# Mutating a minibinder against a Chlamydiota DUF2059 domain-containing protein

Target sequence: MSNLTKKKDIIELIRWCVLTPEALDQVLYGYVIAALGDRKDNPKLIIDIVKKKVTEDSFIEQFVPAFDAKCTHEEIKYLLDFYKSDVMKKFMAGKNISTPIFEAFNTIIKEVLETSK

Starting binder sequence: PRAADLIVEAFREFFSGFDPDAVETAAQELESYLEAQNASDDEMLDVVDTEDFEAVFIYLFPYIFHATIFAKVTGKSN

This is the structural model for those sequences.
Amino acid sequence: MSNLTKKKDIIELIRWCVLTPEALDQVLYGYVIAALGDRKDNPKLIIDIVKKKVTEDSFIEQFVPAFDAKCTHEEIKYLLDFYKSDVMKKFMAGKNISTPIFEAFNTIIKEVLETSK
Amino acid sequence: PRAADLIVEAFREFFSGFDPDAVETAAQELESYLEAQNASDDEMLDVVDTEDFEAVFIYLFPYIFHATIFAKVTGKSN
Repeated sequence: MSNLTKKKDIIELIRWCVLTPEALDQVLYGYVIAALGDRKDNPKLIIDIVKKKVTEDSFIEQFVPAFDAKCTHEEIKYLLDFYKSDVMKKFMAGKNISTPIFEAFNTIIKEVLETSK
Repeated sequence: PRAADLIVEAFREFFSGFDPDAVETAAQELESYLEAQNASDDEMLDVVDTEDFEAVFIYLFPYIFHATIFAKVTGKSN
């Protein structure tokens, strides 16, 4: 019974950590670009198929054993509480935080490339 | 050094405070992406100024971020 409760908490953690709707479209687009080379004929279609698959409980359950082996139930609860906290919700809410971070990185690499001539 | 090598090393340095295994995995994916562009050093400024390059970064950052949180909570940070 405790293993079933831990399993439920792990599934919820995976959903909160990885599968927010706003971030998922951007992550999957980058995945398609990175994994399949240049843009494929219809990346939107591939993204929609993959998004439906990765949000299914049957798919998510495949990753449960790895989390179960690496974390105690108390660590899973701590992570879940952290990701559900008001601070994390604000941090992850609506706005793409990766874009400002990318702009900072991109400024650095452009400077590095210019000074290496 | 090649422009792609400089970009990947800057990526490793940019994330030097994050989980090193996750950063290295992401750096290797970035390196593969840059090499697949088949761009000269002079063309690399054009490559990094694309929406596709941004999309790859946006894919890699959440992986590094969450892997680091996970590592710190499960005892790698303590």

The site was mostly helical and hydrophobic. Helices 1 and 3 of the 78-residue binder faced the target stretch from Ile101 to Leu113, and helix 2 touched target Ile33. Binder helix 4 ran between the target's Tyr29 and Phe102 regions toward Tyr78, Phe82 and Tyr83.

All structures and binding effects described here were predicted by computation, not measured. Each design was made from, and compared with, the best one so far, called the template.

## Design 1: Ala10→Ser/Glu54→Lys

Predicted binding was stronger with Ala10→Ser/Glu54→Lys. Binder Lys54 kept the glutamate's contact with target Phe102 and also reached Thr99, perhaps through its longer aliphatic stem. Ser10, like the alanine before it, only grazed the target. The contacts pointed toward position 54, though neither mutation was tested alone. Both entered the template.

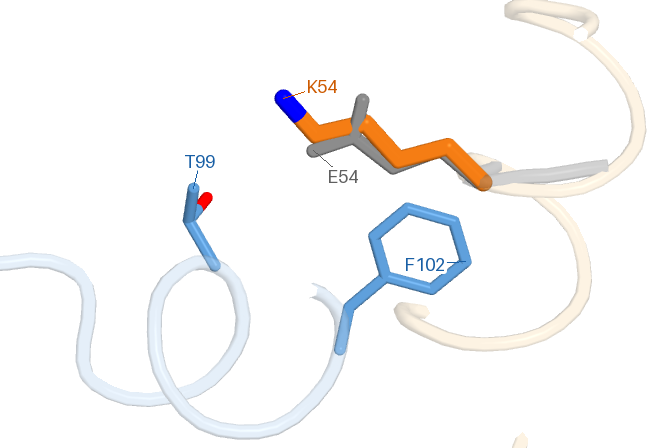
Glu54→Lys beside target Thr99 and Phe102, with the old side chain gray, the new one orange and target residues blue. Here and below, any dashes link polar atoms that lie close in one sampled model; the discussion ignores those that don't recur across predictions.

## Design 2: Leu6→Phe/Ile7→Lys/Ile58→Pro/Phe65→Leu

These mutations made predicted binding much weaker, and the binder could not be placed reliably. In the template, Leu6 and Ile7 lay against target Leu113, Ile58 against target Ser98, and Phe65 against target Phe91. Proline may have disrupted helix 4, and lysine may have put a charge on a nonpolar patch. The template was unchanged.

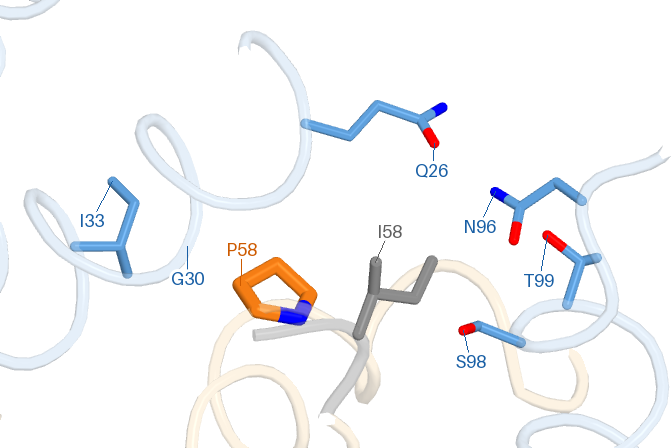
Ile58→Pro, overlaid on the template's pose, near target Gln26, Ser98 and Thr99.

## Design 3: Ala3→Lys/Phe18→Met/Pro62→Tyr

Ala3→Lys/Phe18→Met/Pro62→Tyr strengthened predicted binding. Where binder Pro62 had hardly reached the target, Tyr62 hydrogen-bonded to target Gln26 and rested against Val27, Met92 and Ser98. Tyrosine plausibly filled empty space while relieving helix 4 of a proline. Binder Lys3 settled against target Leu113, which alanine had only brushed, and loop position 18 made no lasting contact before or after. All three mutations were carried forward.

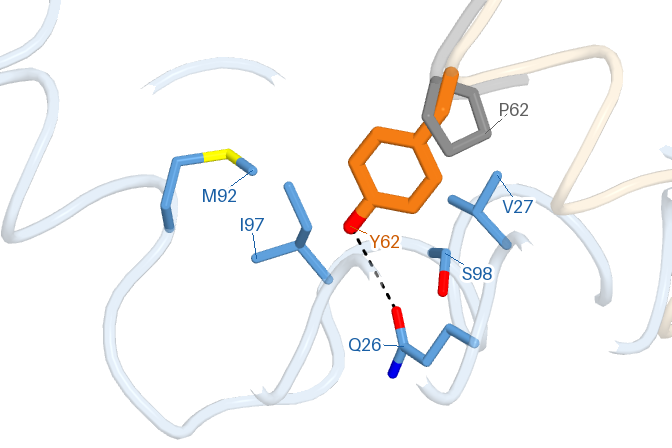
Pro62→Tyr among target Gln26, Val27, Met92 and Ser98.

## Design 4: Phe11→Val/Glu29→Phe/Tyr33→Trp/Tyr62→Ala

Predicted binding was far weaker for this combination, which was dropped. Binder Ala62 lost the tyrosine's hydrogen bond to target Gln26 and kept only a faint touch on Val27. Binder Val11 still met target Phe105, and the new Phe29 and Trp33 both leaned on target Ala34. Added bulk on helix 2 apparently could not make up for the rings removed elsewhere.

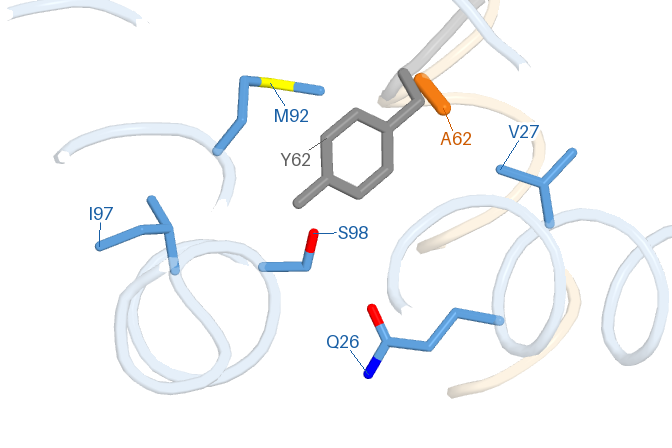
Tyr62→Ala facing target Gln26, Val27, Met92 and Ser98.

## Design 5: Ala36→Glu/Leu45→Asp/His66→Gln/Ile69→Leu

The design was predicted to bind much more weakly and was set aside. Binder Glu36 loosened the contact with target Gly37, and Asp45 those with target Lys110 and Leu113. Binder Gln66 preserved the hydrogen bonds to target Tyr83 and the Cys17 backbone, while Leu69 still touched target Phe82 and Tyr83. The visible losses thus lay mostly elsewhere, including the bond from binder Tyr62 to target Gln26.

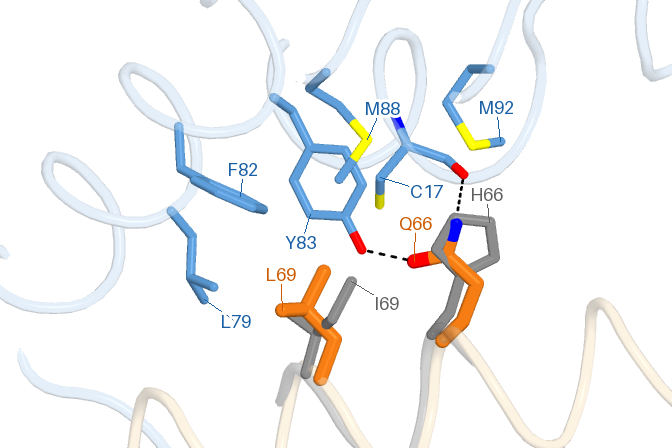
His66→Gln/Ile69→Leu near target Cys17, Phe82 and Tyr83.

## Design 6: Asp52→Ser/Phe53→Tyr/Val56→Leu/Tyr59→His

Much weaker predicted binding followed these helix 4 mutations. Binder Ser52 lost the hydrogen bond to target Tyr29, Leu56 left target Ile33 and Ala34, and His59 gave up target Gly30. Binder Tyr53 gained a hydrogen bond to target Asn106 but drew away from Phe105 and Ile109. The new polar contact seemed a poor exchange for so much lost packing, and the template stood.

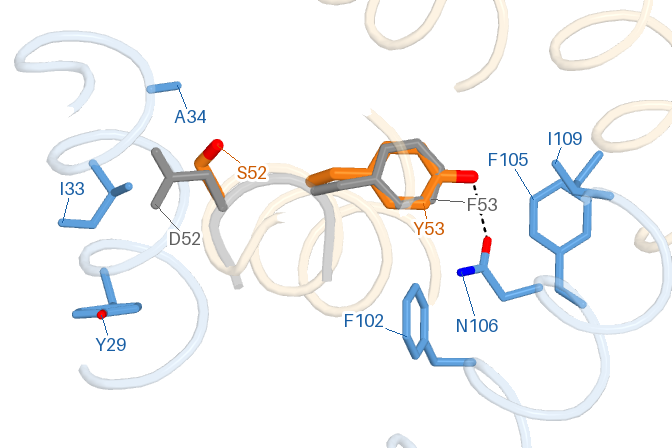
Phe53→Tyr/Asp52→Ser with target Tyr29, Ile33, Phe102 and Asn106.

## Design 7: Ile7→Val/Phe14→Tyr/Leu45→Glu/Asp49→Glu

This set gave stronger predicted binding and became the template. Binder Tyr14 kept the ring's contacts with target Ile101, Ala104, Phe105 and Ile108 and added a hydrogen bond to the Ile101 backbone. Binder Val7 and Glu45 still met target Leu113, although position 45 no longer lay against Lys110. Glu49 maintained the salt bridge to that target lysine. A hydroxyl added without costing the ring its packing was a plausible source of the gain.

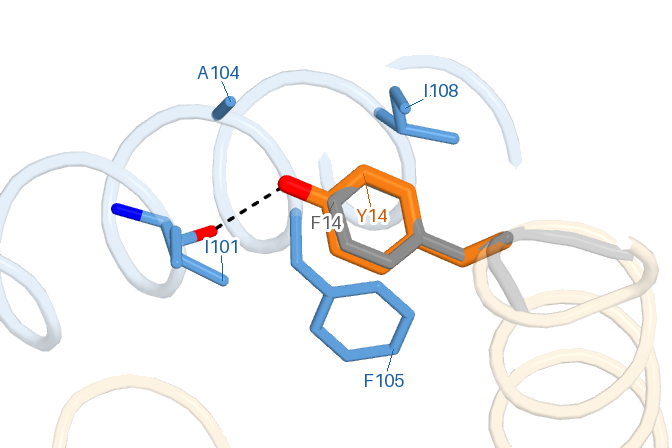
Phe14→Tyr against target Ile101, Ala104, Phe105 and Ile108.

## Design 8: Ile58→Ser/Ile69→Pro

Ile58→Ser/Ile69→Pro weakened predicted binding sharply and was not kept. Binder Ser58 replaced packing against target Ser98 with a hydrogen bond. Pro69 held on to target Phe82 but lost Tyr83. Because proline lacks a backbone amide hydrogen, it may also have destabilized this end of helix 4.

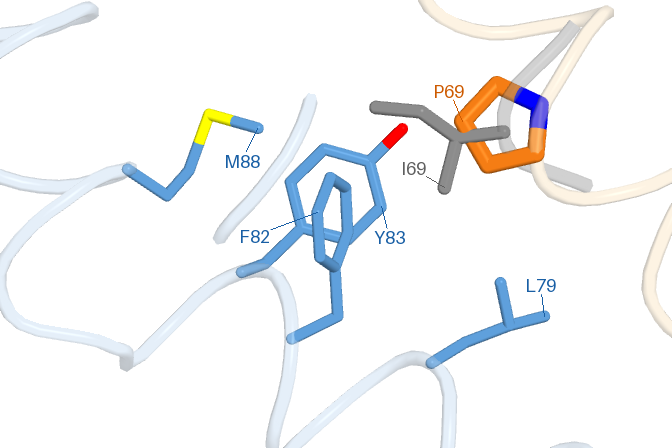
Ile69→Pro beside target Leu79, Phe82 and Tyr83.

## Design 9: Val56→Asp/Val73→Ala

With Val56→Asp/Val73→Ala, predicted binding fell far below that of the template, which was retained. Binder Asp56 lost the valine's close fit against target Ile33 and Ala34, a surface probably ill suited to a carboxylate. The smaller Ala73 still touched target Tyr78 and Leu79 but not Glu75. Binder Tyr62 also lost its hydrogen bond to target Gln26.

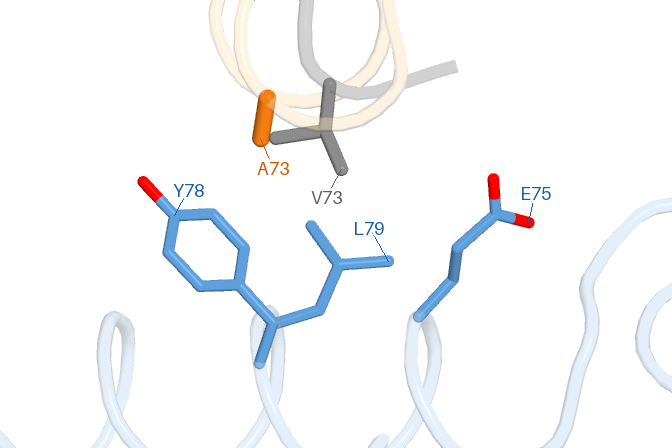
Val73→Ala next to target Glu75, Tyr78 and Leu79.

## Design 10: Tyr14→Met/Val56→Thr

Predicted binding was much weaker with Tyr14→Met/Val56→Thr, so neither was adopted. Binder Met14 reached target Ile101 and Phe105 but lost Ala104, Ile108 and the backbone hydrogen bond. Thr56, despite a shape close to valine's, slipped off target Ile33 and Ala34, suggesting that even modest polarity fitted poorly there.

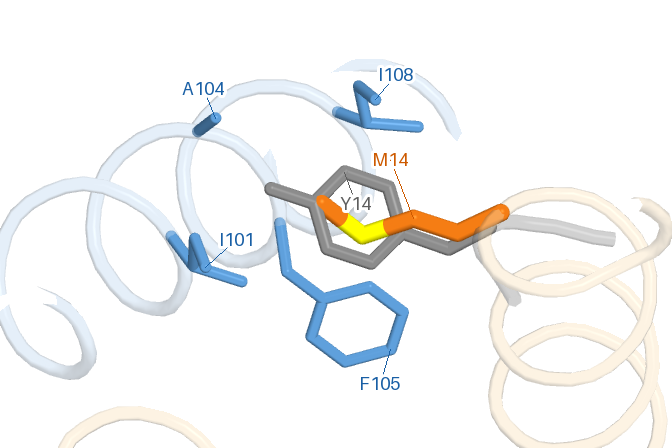
Tyr14→Met among target Ile101, Ala104, Phe105 and Ile108.

## Design 11: Val7→Met/Glu49→Asp/Ala55→Ser/Val56→Phe

These mutations left predicted binding far weaker, with no dependable model of the complex, and were discarded. Template Ala55 and Val56 had sat against the target helix bearing Tyr29, Ile33 and Ala34, where phenylalanine may have been too large. Aspartate at binder position 49 was a less likely cause, having paired with target Lys110 in earlier templates.

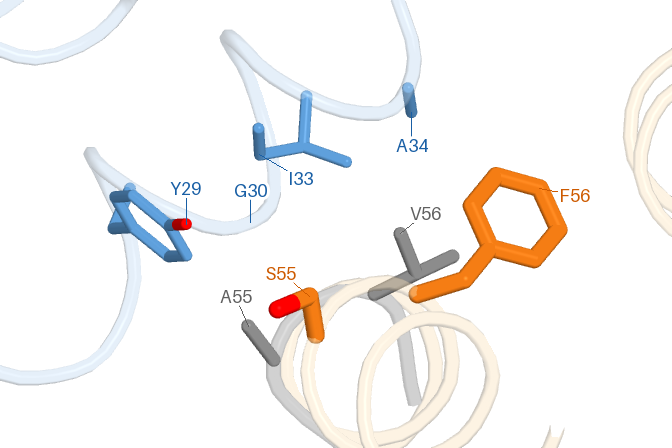
Val56→Phe/Ala55→Ser, superimposed on the template's pose, near target Tyr29, Ile33 and Ala34.

## Design 12: Phe11→Pro/Ile69→Glu

Phe11→Pro/Ile69→Glu greatly weakened predicted binding and left the binder's position uncertain. Template Phe11 had contacted target Phe105, and Ile69 target Phe82 and Tyr83. Either a proline within helix 1 or a charge against those aromatic rings could have been responsible. The template stayed as it was.

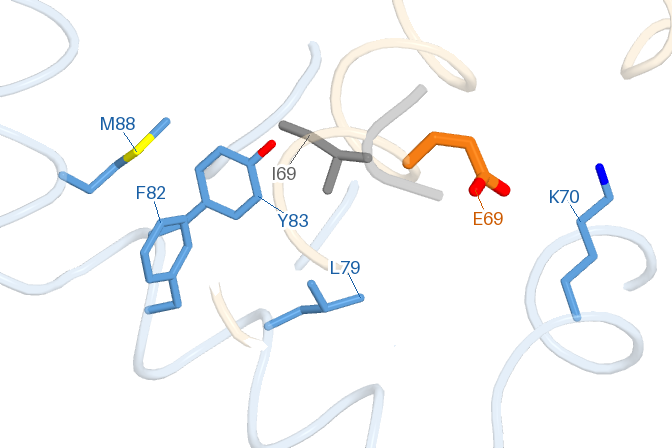
Ile69→Glu with target Lys70, Phe82 and Tyr83.

## Design 13: Tyr14→Arg/Ala55→Asn

The Tyr14→Arg/Ala55→Asn design had much weaker predicted binding and was rejected. Binder Arg14 kept only target Phe105 from the tyrosine's partners, as might be expected of a flexible, charged chain on a hydrophobic patch. Binder Asn55 still met target Tyr29. Farther off, binder Phe53 parted from target Ile109, and Tyr62 from target Gln26.

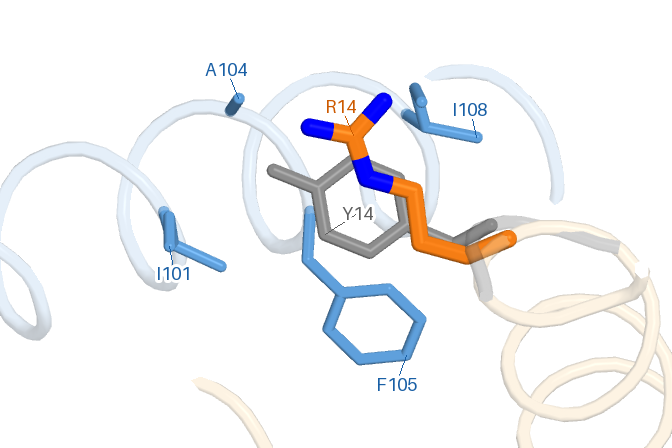
Tyr14→Arg facing target Ile101, Ala104, Phe105 and Ile108.

## Design 14: Leu6→Ile/Phe65→Leu/Ile69→Met

Predicted binding dropped steeply with Leu6→Ile/Phe65→Leu/Ile69→Met, and the template held. Binder Leu65 touched target Phe91 but no longer spanned Met88 and Met92. Binder Met69 kept target Phe82 and Tyr83, while Ile6 added target Leu113. Removal of the broad ring at position 65 was the likeliest explanation, although that mutation was not tested alone.

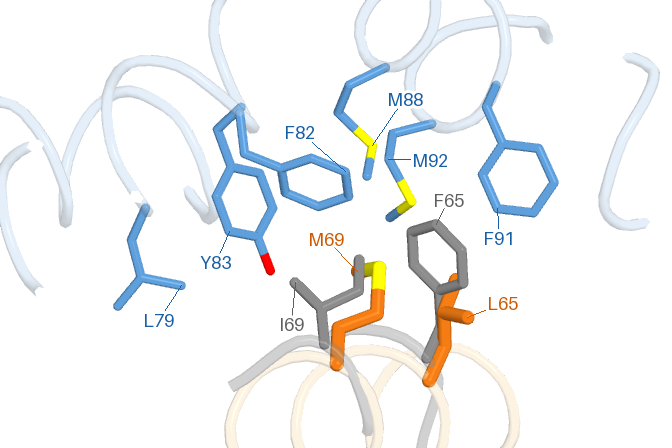
Ile69→Met/Phe65→Leu near target Phe82, Tyr83, Met88, Phe91 and Met92.

## Design 15: Lys3→Leu/Phe53→Ala/Tyr59→Phe/Phe70→Lys

This combination was predicted to bind far more weakly, yielded no trustworthy arrangement, and was abandoned. Template Phe53 had covered target Phe102, Phe105 and Ile109, and Phe70 had nestled among target Leu13, Phe67, Cys71 and Leu79. Alanine probably left a gap at the first site, while lysine would have brought charge into the second.

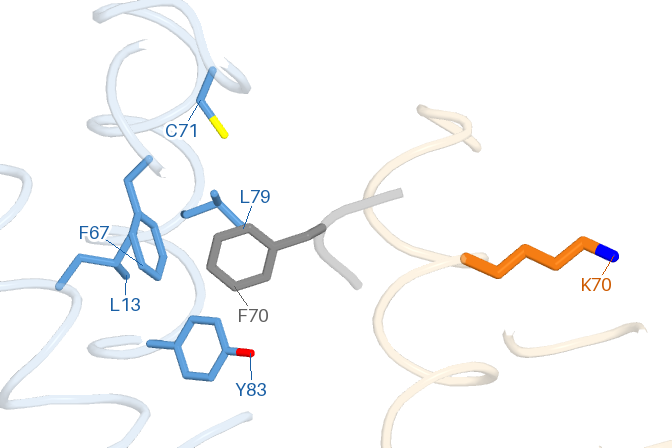
Phe70→Lys, placed on the template's pose, among target Leu13, Phe67, Cys71 and Leu79.

## Design 16: Ala36→Phe/Lys54→Asp/Phe57→Met/Tyr62→Ser

Modelled binding became much weaker with these mutations, and none was kept. The binding geometry was unresolved, so only the template offered clues. Its Ala36 had lain against target Gly37, perhaps with little room for a ring. Its Phe57 and Tyr62 had supplied aromatic surface around target Phe102 and Val27, respectively, which methionine and serine were unlikely to reproduce.

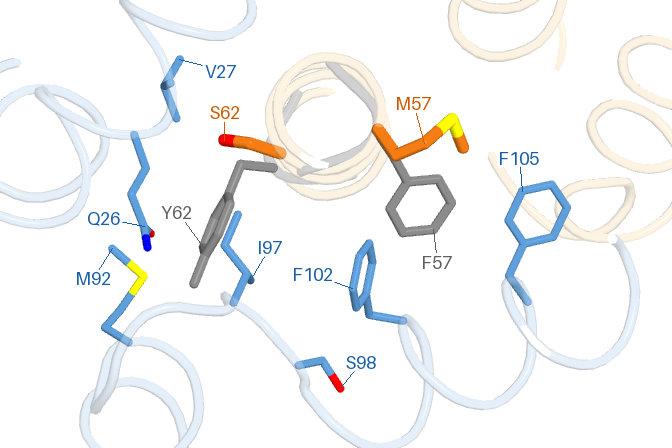
Tyr62→Ser/Phe57→Met with target Gln26, Val27, Phe102 and Phe105.

## Design 17: Val48→Trp/Phe57→Leu

Val48→Trp/Phe57→Leu produced far weaker predicted binding and was not carried forward. Binder Trp48 reached target Leu113 but lost the backbone hydrogen bond to Asn106. Binder Val7 and Glu45 came away from that leucine, possibly crowded out by the indole. The smaller Leu57 lost target Ile101, and binder Phe53 lost target Phe105.

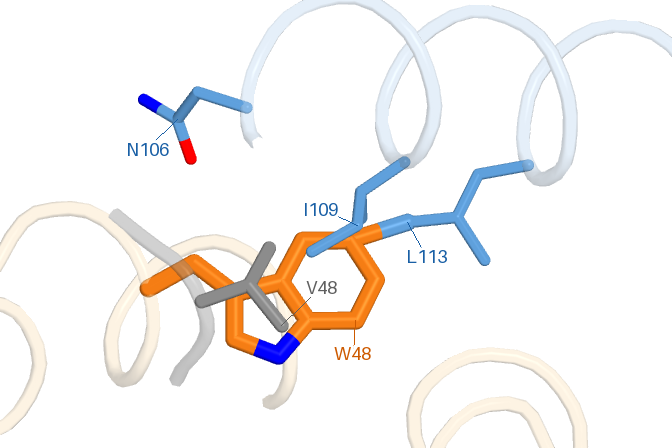
Val48→Trp beside target Asn106, Ile109 and Leu113.

## Design 18: Tyr33→Asp/Phe61→Thr/Phe65→Lys/Phe70→Arg

Predicted binding was much weaker after these mutations, and no convincing complex emerged. In the template, the replaced rings had covered nonpolar target residues including Ile33, Ile101, Phe91 and Phe67. Polar and charged side chains presumably gave up that packing and were costly to bury. The template was kept.

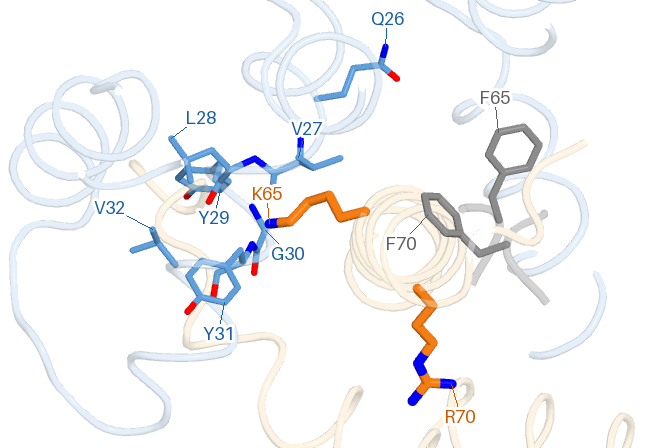
Phe70→Arg/Phe65→Lys, overlaid on the template's pose, with target residues Gln26 through Val32.

## The final design

Design 7 was the best overall, with much stronger predicted binding than the start and a confidently modelled interface. It carried Ala10→Ser/Glu54→Lys, Ala3→Lys/Phe18→Met/Pro62→Tyr and Ile7→Val/Phe14→Tyr/Leu45→Glu/Asp49→Glu.

Final binder sequence: PRKADLVVESFREYFSGMDPDAVETAAQELESYLEAQNASDDEMEDVVETEDFKAVFIYLFYYIFHATIFAKVTGKSN

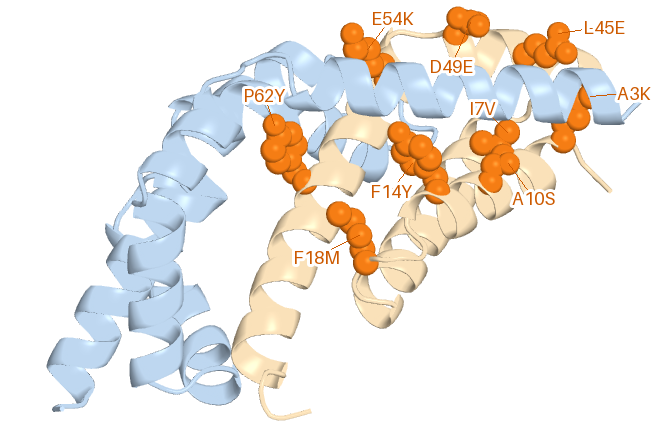
The final complex, with the target pale blue, the binder pale orange and side chains that differ from the start as orange spheres.

## What this target wants from a binder

Mutations always came in groups, so preferences at single positions remained inferences. The predictions favored a broad aromatic face. Binder Phe11, Phe53, Phe57 and Phe61 covered the target helix from Ile101 to Ile109, Phe65 spanned target Met88, Phe91 and Met92, and Phe70 sat by target Phe67 and Leu79.

Tyrosine was favored at binder positions 14 and 62, where it combined packing with hydrogen bonds to the target's Ile101 backbone and Gln26. The best design also kept an acidic residue at 49 for target Lys110, Asp52 for target Tyr29, and His66 for target Tyr83.

Elsewhere the predictions favored compact nonpolar binder residues: alanine at 36 and 55, valine at 48 and 56, and isoleucine at 69. Every design that changed position 56 or 69 had much weaker predicted binding, even with conservative replacements. The changes to avoid were prolines in interface helices, charges on hydrophobic patches, extra bulk where helices met closely, and new hydrogen bonds gained at the expense of packing.